The site studied here, on a bacterial acyl-CoA thioesterase, poses a problem of mixed chemistry. Its strands and adjoining loops interleave acidic and polar side chains with aliphatic ones, so a binder must cover hydrocarbon surface without leaving nearby charges stripped of water and unpaired.

Target sequence: MTERRIYYEDTDAGGVVYYANYLRYLEQGRTEFLRARGLSVRALHEHGYLIPVMHLEIDYLVPAVLDDLIRVDTTVQEITNATCTLGQQVVRISDGEILVDAKVTLACLGPGKKARRLPRELMQALKGE

Starting nanobody (VHH): QVQLVESGGGVVQTGDSLMLSCTVSGHTSSIRAMGWFRQTPRKQREFVAAILPFSDYPIYGNSVKGRFTVSRDNAKNMVYLRMNSLKPEDTAVYFCAVITSRSGSATKPEKYDYWGQGTQVTVSS

In silico complex, binder last:
Amino acid sequence: MTERRIYYEDTDAGGVVYYANYLRYLEQGRTEFLRARGLSVRALHEHGYLIPVMHLEIDYLVPAVLDDLIRVDTTVQEITNATCTLGQQVVRISDGEILVDAKVTLACLGPGKKARRLPRELMQALKGE
Amino acid sequence: QVQLVESGGGVVQTGDSLMLSCTVSGHTSSIRAMGWFRQTPRKQREFVAAILPFSDYPIYGNSVKGRFTVSRDNAKNMVYLRMNSLKPEDTAVYFCAVITSRSGSATKPEKYDYWGQGTQVTVSS
């Protein structure tokens, strides 16, 4: 979970958050989701693993505007041997409006940037506890 | 398809507490929000509370904030509404509902796809 204020720099000429910025917010949410489960991205990198985004579906339902406070919520939707799919929502804290709904599929690259099965530490973090 | 069954309604006195339960069954992995609404005769349904299952984030209507608590038990597929410090103005039929499609608002009844049948709460003076 992450919280963020929307600043002028986040908005576009139309006065709403520029659509591509949500990808950054979603990434920060995923990073903190793993951290809360005991796994830092740094630890994965030190072990030679990368977890690139393989596929993303995103719906922009209601725009965020200047001075909104938003949160990014993340949940595991599916785990395979080689990928995981996370559901993510961007929510405006003031009224609970669901602004963005996303599905993000991550793959794993191991040493030598070769595709790998999900490492044990990542599997444990995704399953919780 | 999702099925919802409310329980726990009844007649209570001003100042009492009451807990409503909603049993959720069927295709629950698609649920994006779980809400409680209430309705009195000849009025539109009023948003009471919702919980977002991705993080169990609760959202409250202004008239109930500080008095009501929404929660869930994921293992039992249950959603709860604990109502404290009840007032005659809380008298209504209470509905549990869920969003399964991409609809964009946990506080708007028209965005909810599946509804329970409702349970009556009556608060007497």
């Amino acid at each position: 979970m992450t919280e963020r204020r929307i600043y002028y720099e986040d908005t576009d000429a139309g006065g709403v958050v520029y659509y591509a910025n949500y990808l950054r917010y979603l990434e920060q949410g995923r990073t903190e989701f793993l951290r809360a489960r005991g796994l830092s991205v740094r630890a994965l990198h030190e072990h030679g693993y990368l977890i690139p985004v393989m596929h993303l579906e995103i719906d922009y339902l209601v725009p965020a505007v200047l001075d909104d406070l938003i949160r990014v919520d993340t949940t595991v939707q599916e785990i395979t041997n080689a990928t995981c799919t996370l559901g993510q929502q961007v929510v405006r804290i003031s009224d609970g409006e669901i602004l963005v709904d996303a599905k993000v599929t991550l793959a794993c690259l191991g040493p030598g940037k070769k595709a790998r099965r999900l490492p044990r530490e990542l599997m444990q973090a995704l399953k919780g506890e | 398809q999702v099925q919802l069954v409310e329980s726990g309604g009844g007649v209570v006195q001003t100042g009492d507490s009451l807990m409503l339960s909603c049993t959720v069954s069927g295709h629950t992995s698609s649920i994006r929000a779980m809400g409680w609404f209430r309705q009195t005769p000849r009025k539109q349904r009023e948003f009471v509370a919702a919980i977002l299952p991705f993080s169990d984030y609760p959202i409250y209507g202004n008239s109930v904030k500080g008095r009501f608590t929404v929660s869930r038990d994921n293992a039992k597929n249950m959603v709860y509404l604990r109502m404290n410090s009840l007032k005659p103005e809380d008298t209504a039929v209470y509905f549990c509902a869920v969003i399964t499609s991409r609809s964009g608002s946990a506080t708007k009844p028209e965005k909810y796809d599946y509804w329970g049948q409702g349970t009556q709460v009556t608060v007497s003076s």

All structures are models, and computation rather than experiment decides whether a substitution strengthens, weakens or maintains binding. Numbering is sequential along each chain, not by an antibody scheme. Each variant is built on and compared with the incumbent, the top-ranked design at that point.

In the starting model, CDR2 lies across the target's strands, while CDR3 runs alongside the target's Glu97 and Ile98. The nanobody's Arg32 and Arg102 both form salt bridges with the target's Asp101.

Phe54Asn, in CDR2, ranks below the starting design. The phenyl ring rests against the target's Asp73, Thr75, Gly87, Gln88 and Gln89, whereas the asparagine variant cannot be placed reliably. A small amide plausibly fails to replace that broad coverage when nothing else changes.

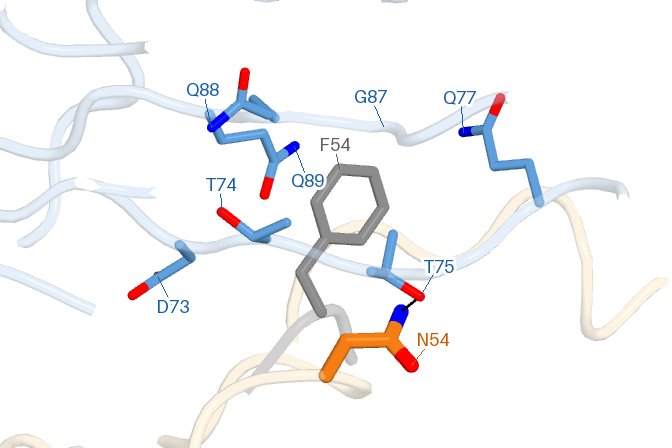
Phe54Asn is shown near the target's Asp73, Thr75 and Gln89, with the old side chain gray, the new one orange and target residues blue. The close-ups each come from a single predicted structure, whose polar contacts are dashed; only those that persist from model to model count as bonds in the text.

Leu52Gln, also in CDR2, is predicted to diminish binding. Leucine makes a hydrophobic contact with the target's Val91, and with glutamine the binding mode becomes uncertain. The likely cost is a polar amide facing a side chain that offers no hydrogen bond.

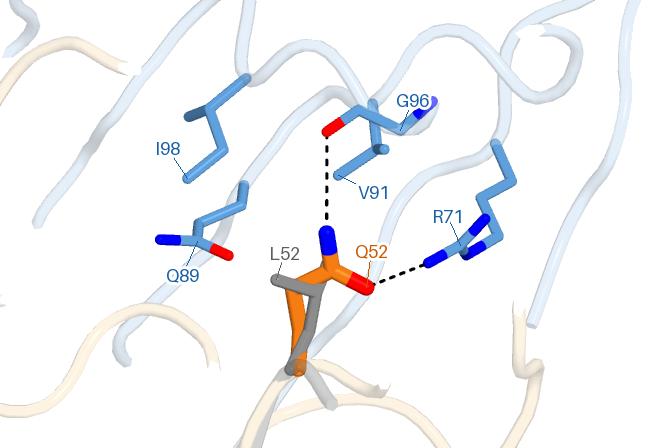
Leu52Gln is shown with the target's Gln89, Val91 and Ile98.

Ser55Tyr scores far below the incumbent. This CDR2 serine sits against the target's Asp73 and hydrogen bonds to both it and Arg71. The variant has no dependable pose, which suggests that a hydroxyl carried on a large ring cannot serve the same close-set partners.

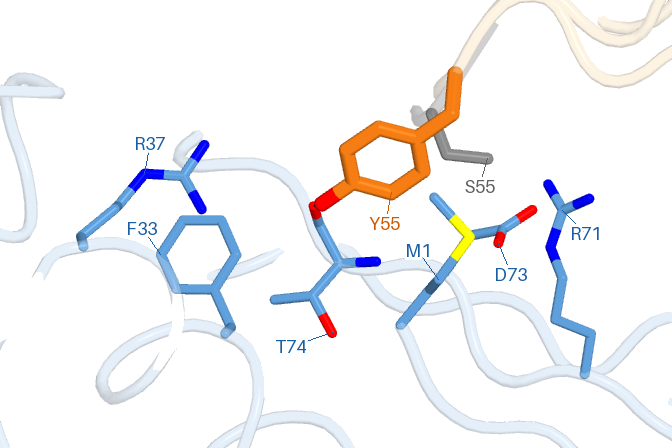
Ser55Tyr is shown with the target's Arg71, Asp73 and Thr74.

Ser55Trp likewise ranks much lower. The serine's hydroxyl is gone, and the complex is again unresolved. Together, the two aromatic substitutions imply that there is little room beside the target's Arg71 and Asp73.

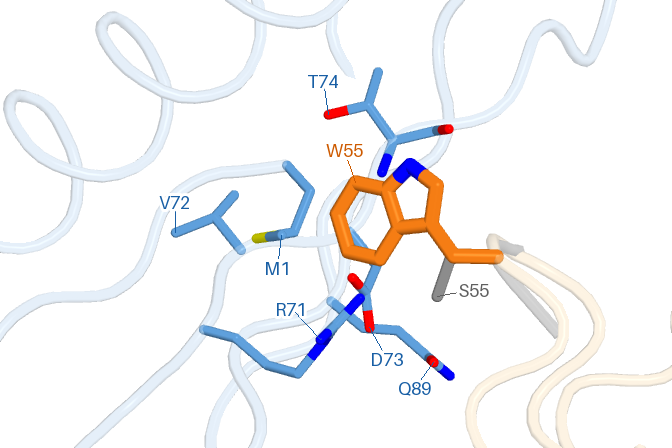
Ser55Trp, laid onto the earlier design's pose, is shown with the target's Arg71, Asp73 and Gln89.

Gly104Tyr, in CDR3, lowers the ranking. Glycine forms a main-chain hydrogen bond with the backbone of the target's Ile98, and the tyrosine variant settles into no trustworthy arrangement. A ring may obstruct this close approach or restrict the loop's conformation.

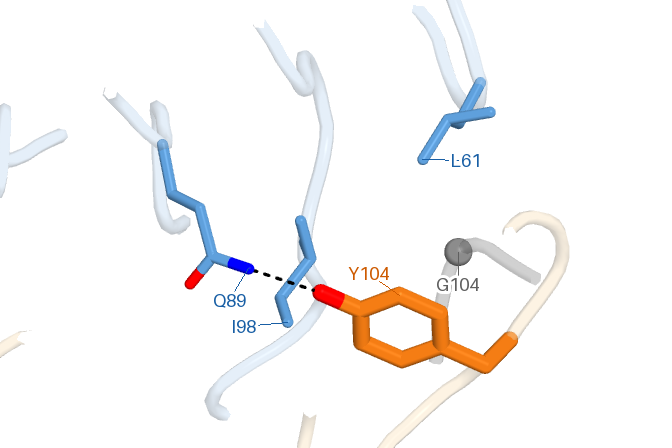
Gly104Tyr is shown with the target's Leu61, Gln89 and Ile98.

Ala106Trp is predicted to diminish binding sharply. The CDR3 alanine only grazes the target's Gly96 and Ile98, and no reliable complex emerges with tryptophan. A light contact need not mean spare space, and the indole probably crowds the loop.

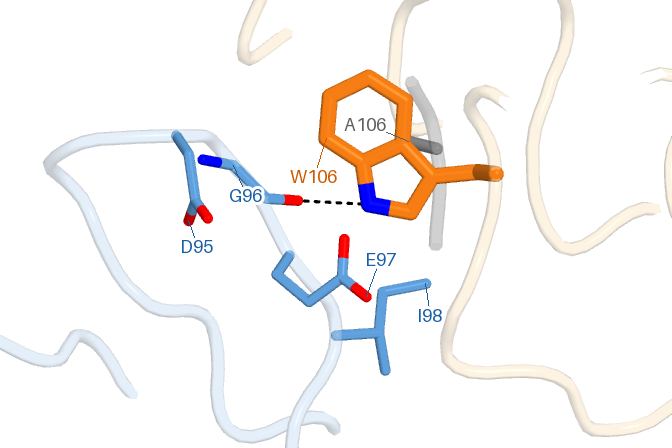
Ala106Trp is shown with the target's Asp95, Gly96, Glu97 and Ile98.

Phe54Met/Arg102His scores about level with the incumbent. Methionine keeps most of the ring's contacts but not the target's Asp73. In CDR3, histidine gives up arginine's salt bridges to the target's Glu57, Asp59 and Asp101 and instead touches Leu61. The nanobody's Thr107 gains contact with the target's Asp95, while its Ser105 loses a hydrogen bond to Glu97. New packing may offset the lost polar contacts, but the substitutions cannot be judged separately.

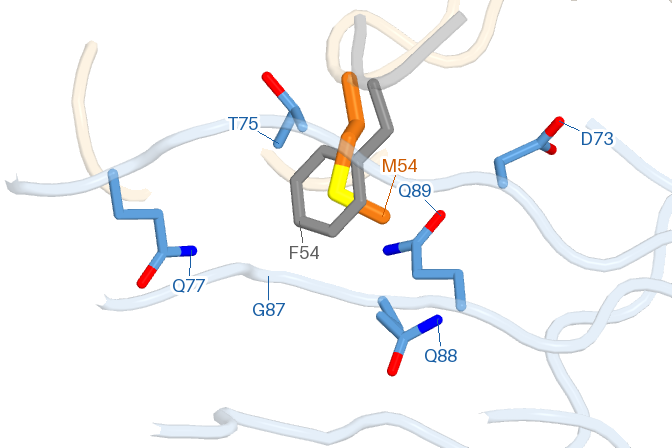
Phe54Met is shown with the target's Thr75, Gly87, Gln88 and Gln89.

Leu52Thr/Tyr57Val ranks far lower. Both original CDR2 residues touch the target's Val91, and the tyrosine also lies against Arg71 and hydrogen bonds to the backbone of Ile93. No convincing pose remains. Two shorter, branched side chains probably leave this patch uncovered, though either could dominate the loss.

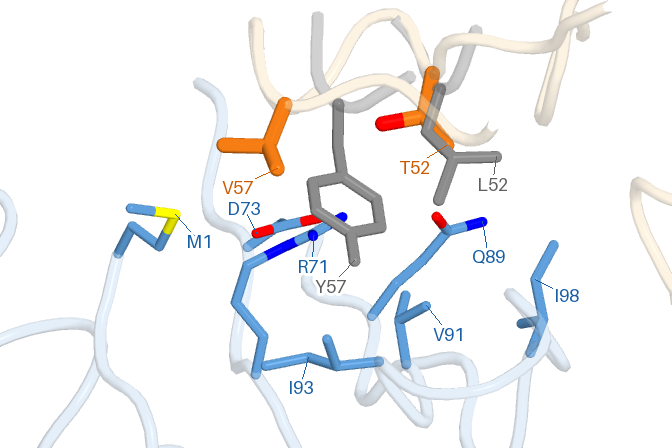
Leu52Thr/Tyr57Val is shown with the target's Arg71, Val91 and Ile93.

Pro53Gly/Tyr57Phe leaves the ranking essentially unchanged. Neither residue at CDR2 position 53 makes lasting contact with the target. Phenylalanine retains the target's Arg71, drops Val91 and exchanges the hydrogen bond to Ile93 for nonpolar contact. The nanobody's Thr107 meets the target's Asp95, and its Arg102 no longer lies closely against Asp59. The tyrosine hydroxyl appears dispensable in this combination.

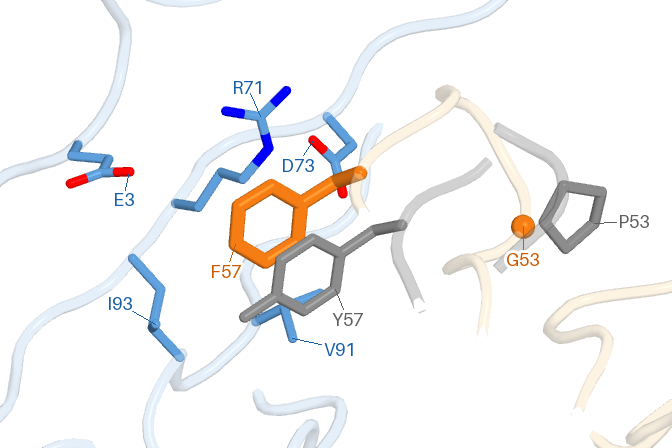
Pro53Gly/Tyr57Phe is shown with the target's Arg71, Val91 and Ile93.

Phe54Ser/Ser103Tyr also ranks on a par with the incumbent. Serine merely brushes the strand surface that phenylalanine covers, while the new CDR3 tyrosine turns a marginal contact with the target's Leu61 into a substantial one. The nanobody's Arg32 and Tyr57 gain packing with the target's Ile98 and Ile93, respectively, and its Ala106 bonds backbone to backbone with Asp95, although the Ser105 bond to Glu97 disappears. Phe54 is thus replaceable here, perhaps because contacts elsewhere compensate.

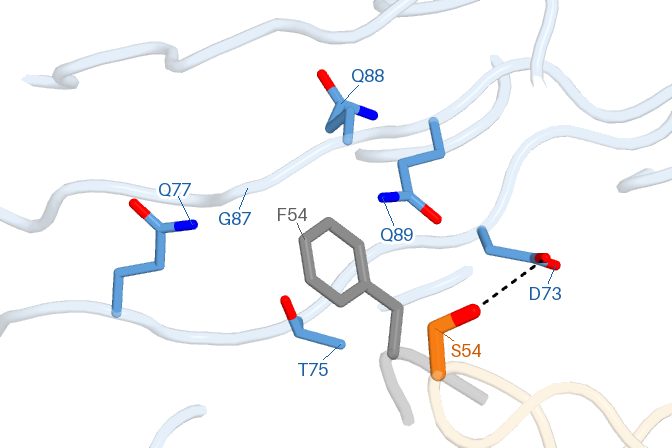
Phe54Ser is shown with the target's Asp73, Thr75 and Gln89.

Gly104Trp scores below the incumbent, which is still the starting design. As with tyrosine, a model with a backbone bond to the target's Ile98 gives way to an uncertain one. Both results point to poor tolerance of bulk at this position.

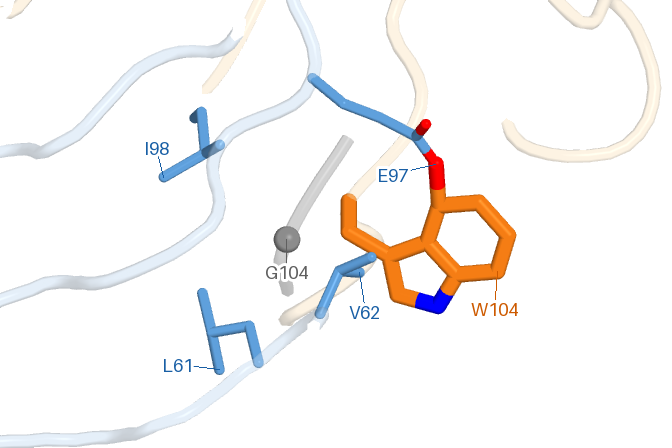
Gly104Trp is shown with the target's Leu61, Val62, Glu97 and Ile98.

Tyr57Phe/Thr107Tyr is predicted to boost binding greatly and becomes the incumbent. Phenylalanine loses the hydroxyl's hydrogen bond but now contacts the target's Arg71, Val91 and Ile93 together, a largely aliphatic surface that suits a plain ring. In CDR3, tyrosine hydrogen bonds to the target's Glu97, which threonine hardly reaches. Because Tyr57Phe is neutral alongside Pro53Gly, the gain cannot be assigned to either substitution from this comparison.

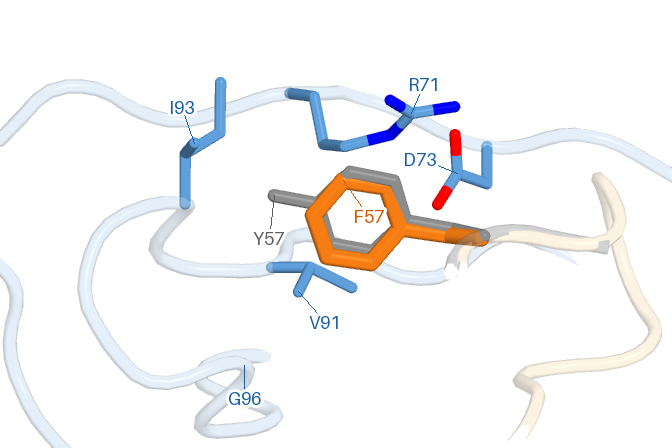
Tyr57Phe is shown with the target's Arg71, Val91 and Ile93.

Pro53Thr/Ser105Ala ranks higher again, and both substitutions are carried forward. Position 53 still has no stable partner. Alanine lacks serine's hydroxyl, yet bonds to the target's Glu97 through its backbone and nestles against Asp95. The nanobody's Arg32 gains contact with the target's Ile98, and its Arg102 and Ser103 with Leu61. Meanwhile, its Ser55 releases the target's Arg71, and its Arg102 releases Glu57. The loops seem to reseat with closer packing, but the share due to each substitution is unknown.

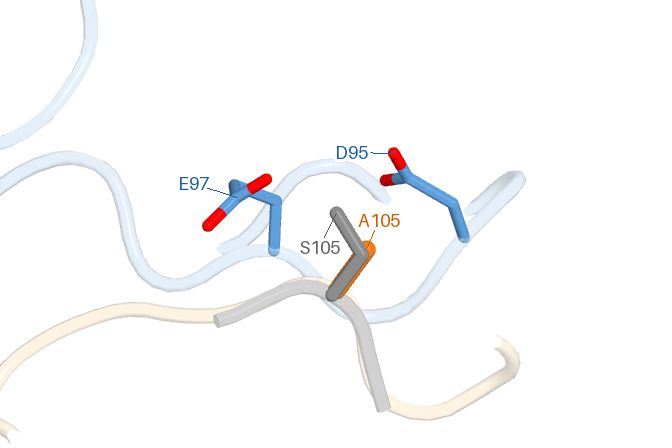
Ser105Ala, with the old binder laid onto the new pose, is shown with the target's Asp95 and Glu97.

Ala33Thr, in CDR1, scores above the incumbent and is retained. Neither side chain consistently touches the target, and the only other change is that the nanobody's Ser103 loses its packing with the target's Leu61. The contacts do not explain the gain.

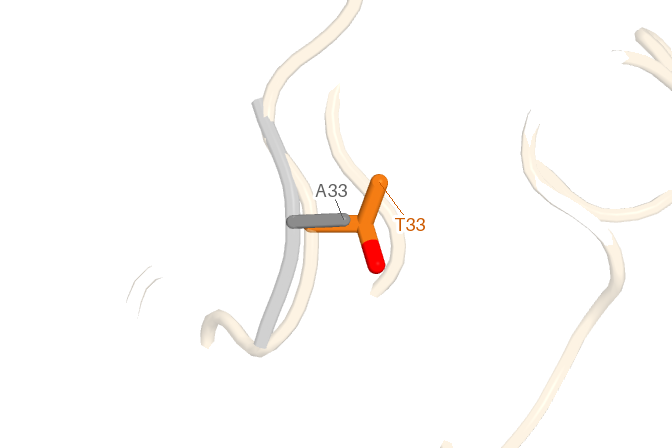
Ala33Thr is shown with no target residue close enough to draw.

Tyr107Thr, which restores the original residue, ranks higher and becomes the incumbent. By this stage the tyrosine simply leans on the target's Asp95. Threonine keeps that contact and adds a hydrogen bond between the two backbones, while the nanobody's Ala106 closes onto the target's Gly96. The smaller residue may let the reseated loop approach more closely, so the preference at position 107 could depend on the other substitutions.

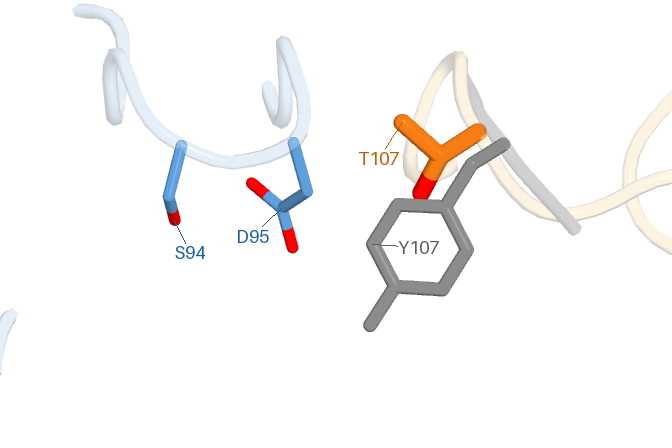
Tyr107Thr is shown with the target's Ser94 and Asp95.

Ser103Thr makes no appreciable difference to predicted binding and is not adopted. Threonine firms up faint contacts with the target's Leu61 and Val62, and the nanobody's Ala105 adds packing with Glu97. These additions evidently bring no net benefit.

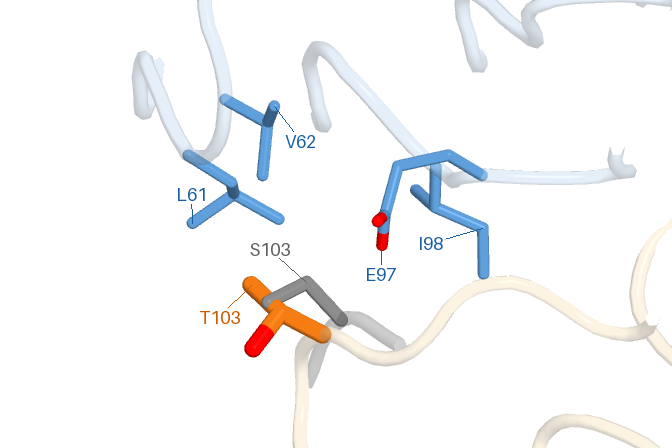
Ser103Thr is shown with the target's Leu61, Val62, Glu97 and Ile98.

The best design overall carries Ala33Thr/Pro53Thr/Tyr57Phe/Ser105Ala. It ranks far above the starting nanobody, and its interface is modelled with confidence.

Final sequence: QVQLVESGGGVVQTGDSLMLSCTVSGHTSSIRTMGWFRQTPRKQREFVAAILTFSDFPIYGNSVKGRFTVSRDNAKNMVYLRMNSLKPEDTAVYFCAVITSRSGAATKPEKYDYWGQGTQVTVSS

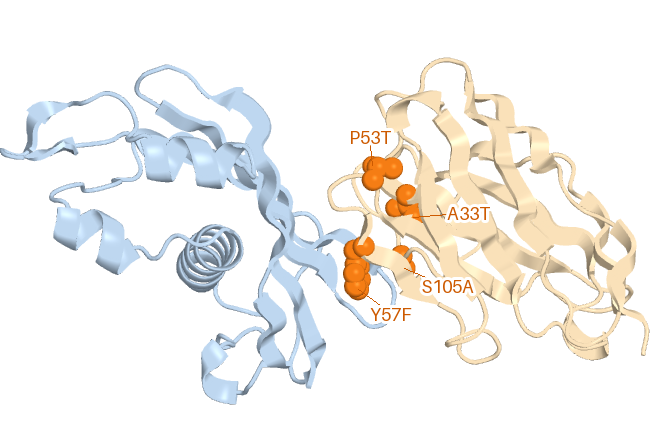
The whole final complex is shown with the target pale blue, the binder pale orange and the side chains that differ from the start as orange spheres.

Against this target, the predictions favor a CDR2 that covers the strands with nonpolar side chains: Leu52 on the target's Val91, Phe57 across Arg71, Val91 and Ile93, and Ile59 on Gly96. Phe54 spans the surface around the target's Thr75 and Gln89, and methionine or serine there holds level only in variants with a second substitution. Between these residues, the small, polar Ser55 suits the target's Asp73. The nanobody's Arg32 and Arg102 pair with the target's Asp101, and Arg102 also with Asp59, although the histidine variant suggests that this second arginine is not essential.

In CDR3, the predictions favor a compact Gly104, Ala105, Ala106 and Thr107, whose backbone hydrogen bonds to the target's Asp95 and Glu97. Threonines at 33 and 53 belong to the favored design without steady target contact. The changes to avoid are large aromatics at 55, 104 or 106, glutamine at 52, asparagine alone at 54, and shortening 52 and 57 together.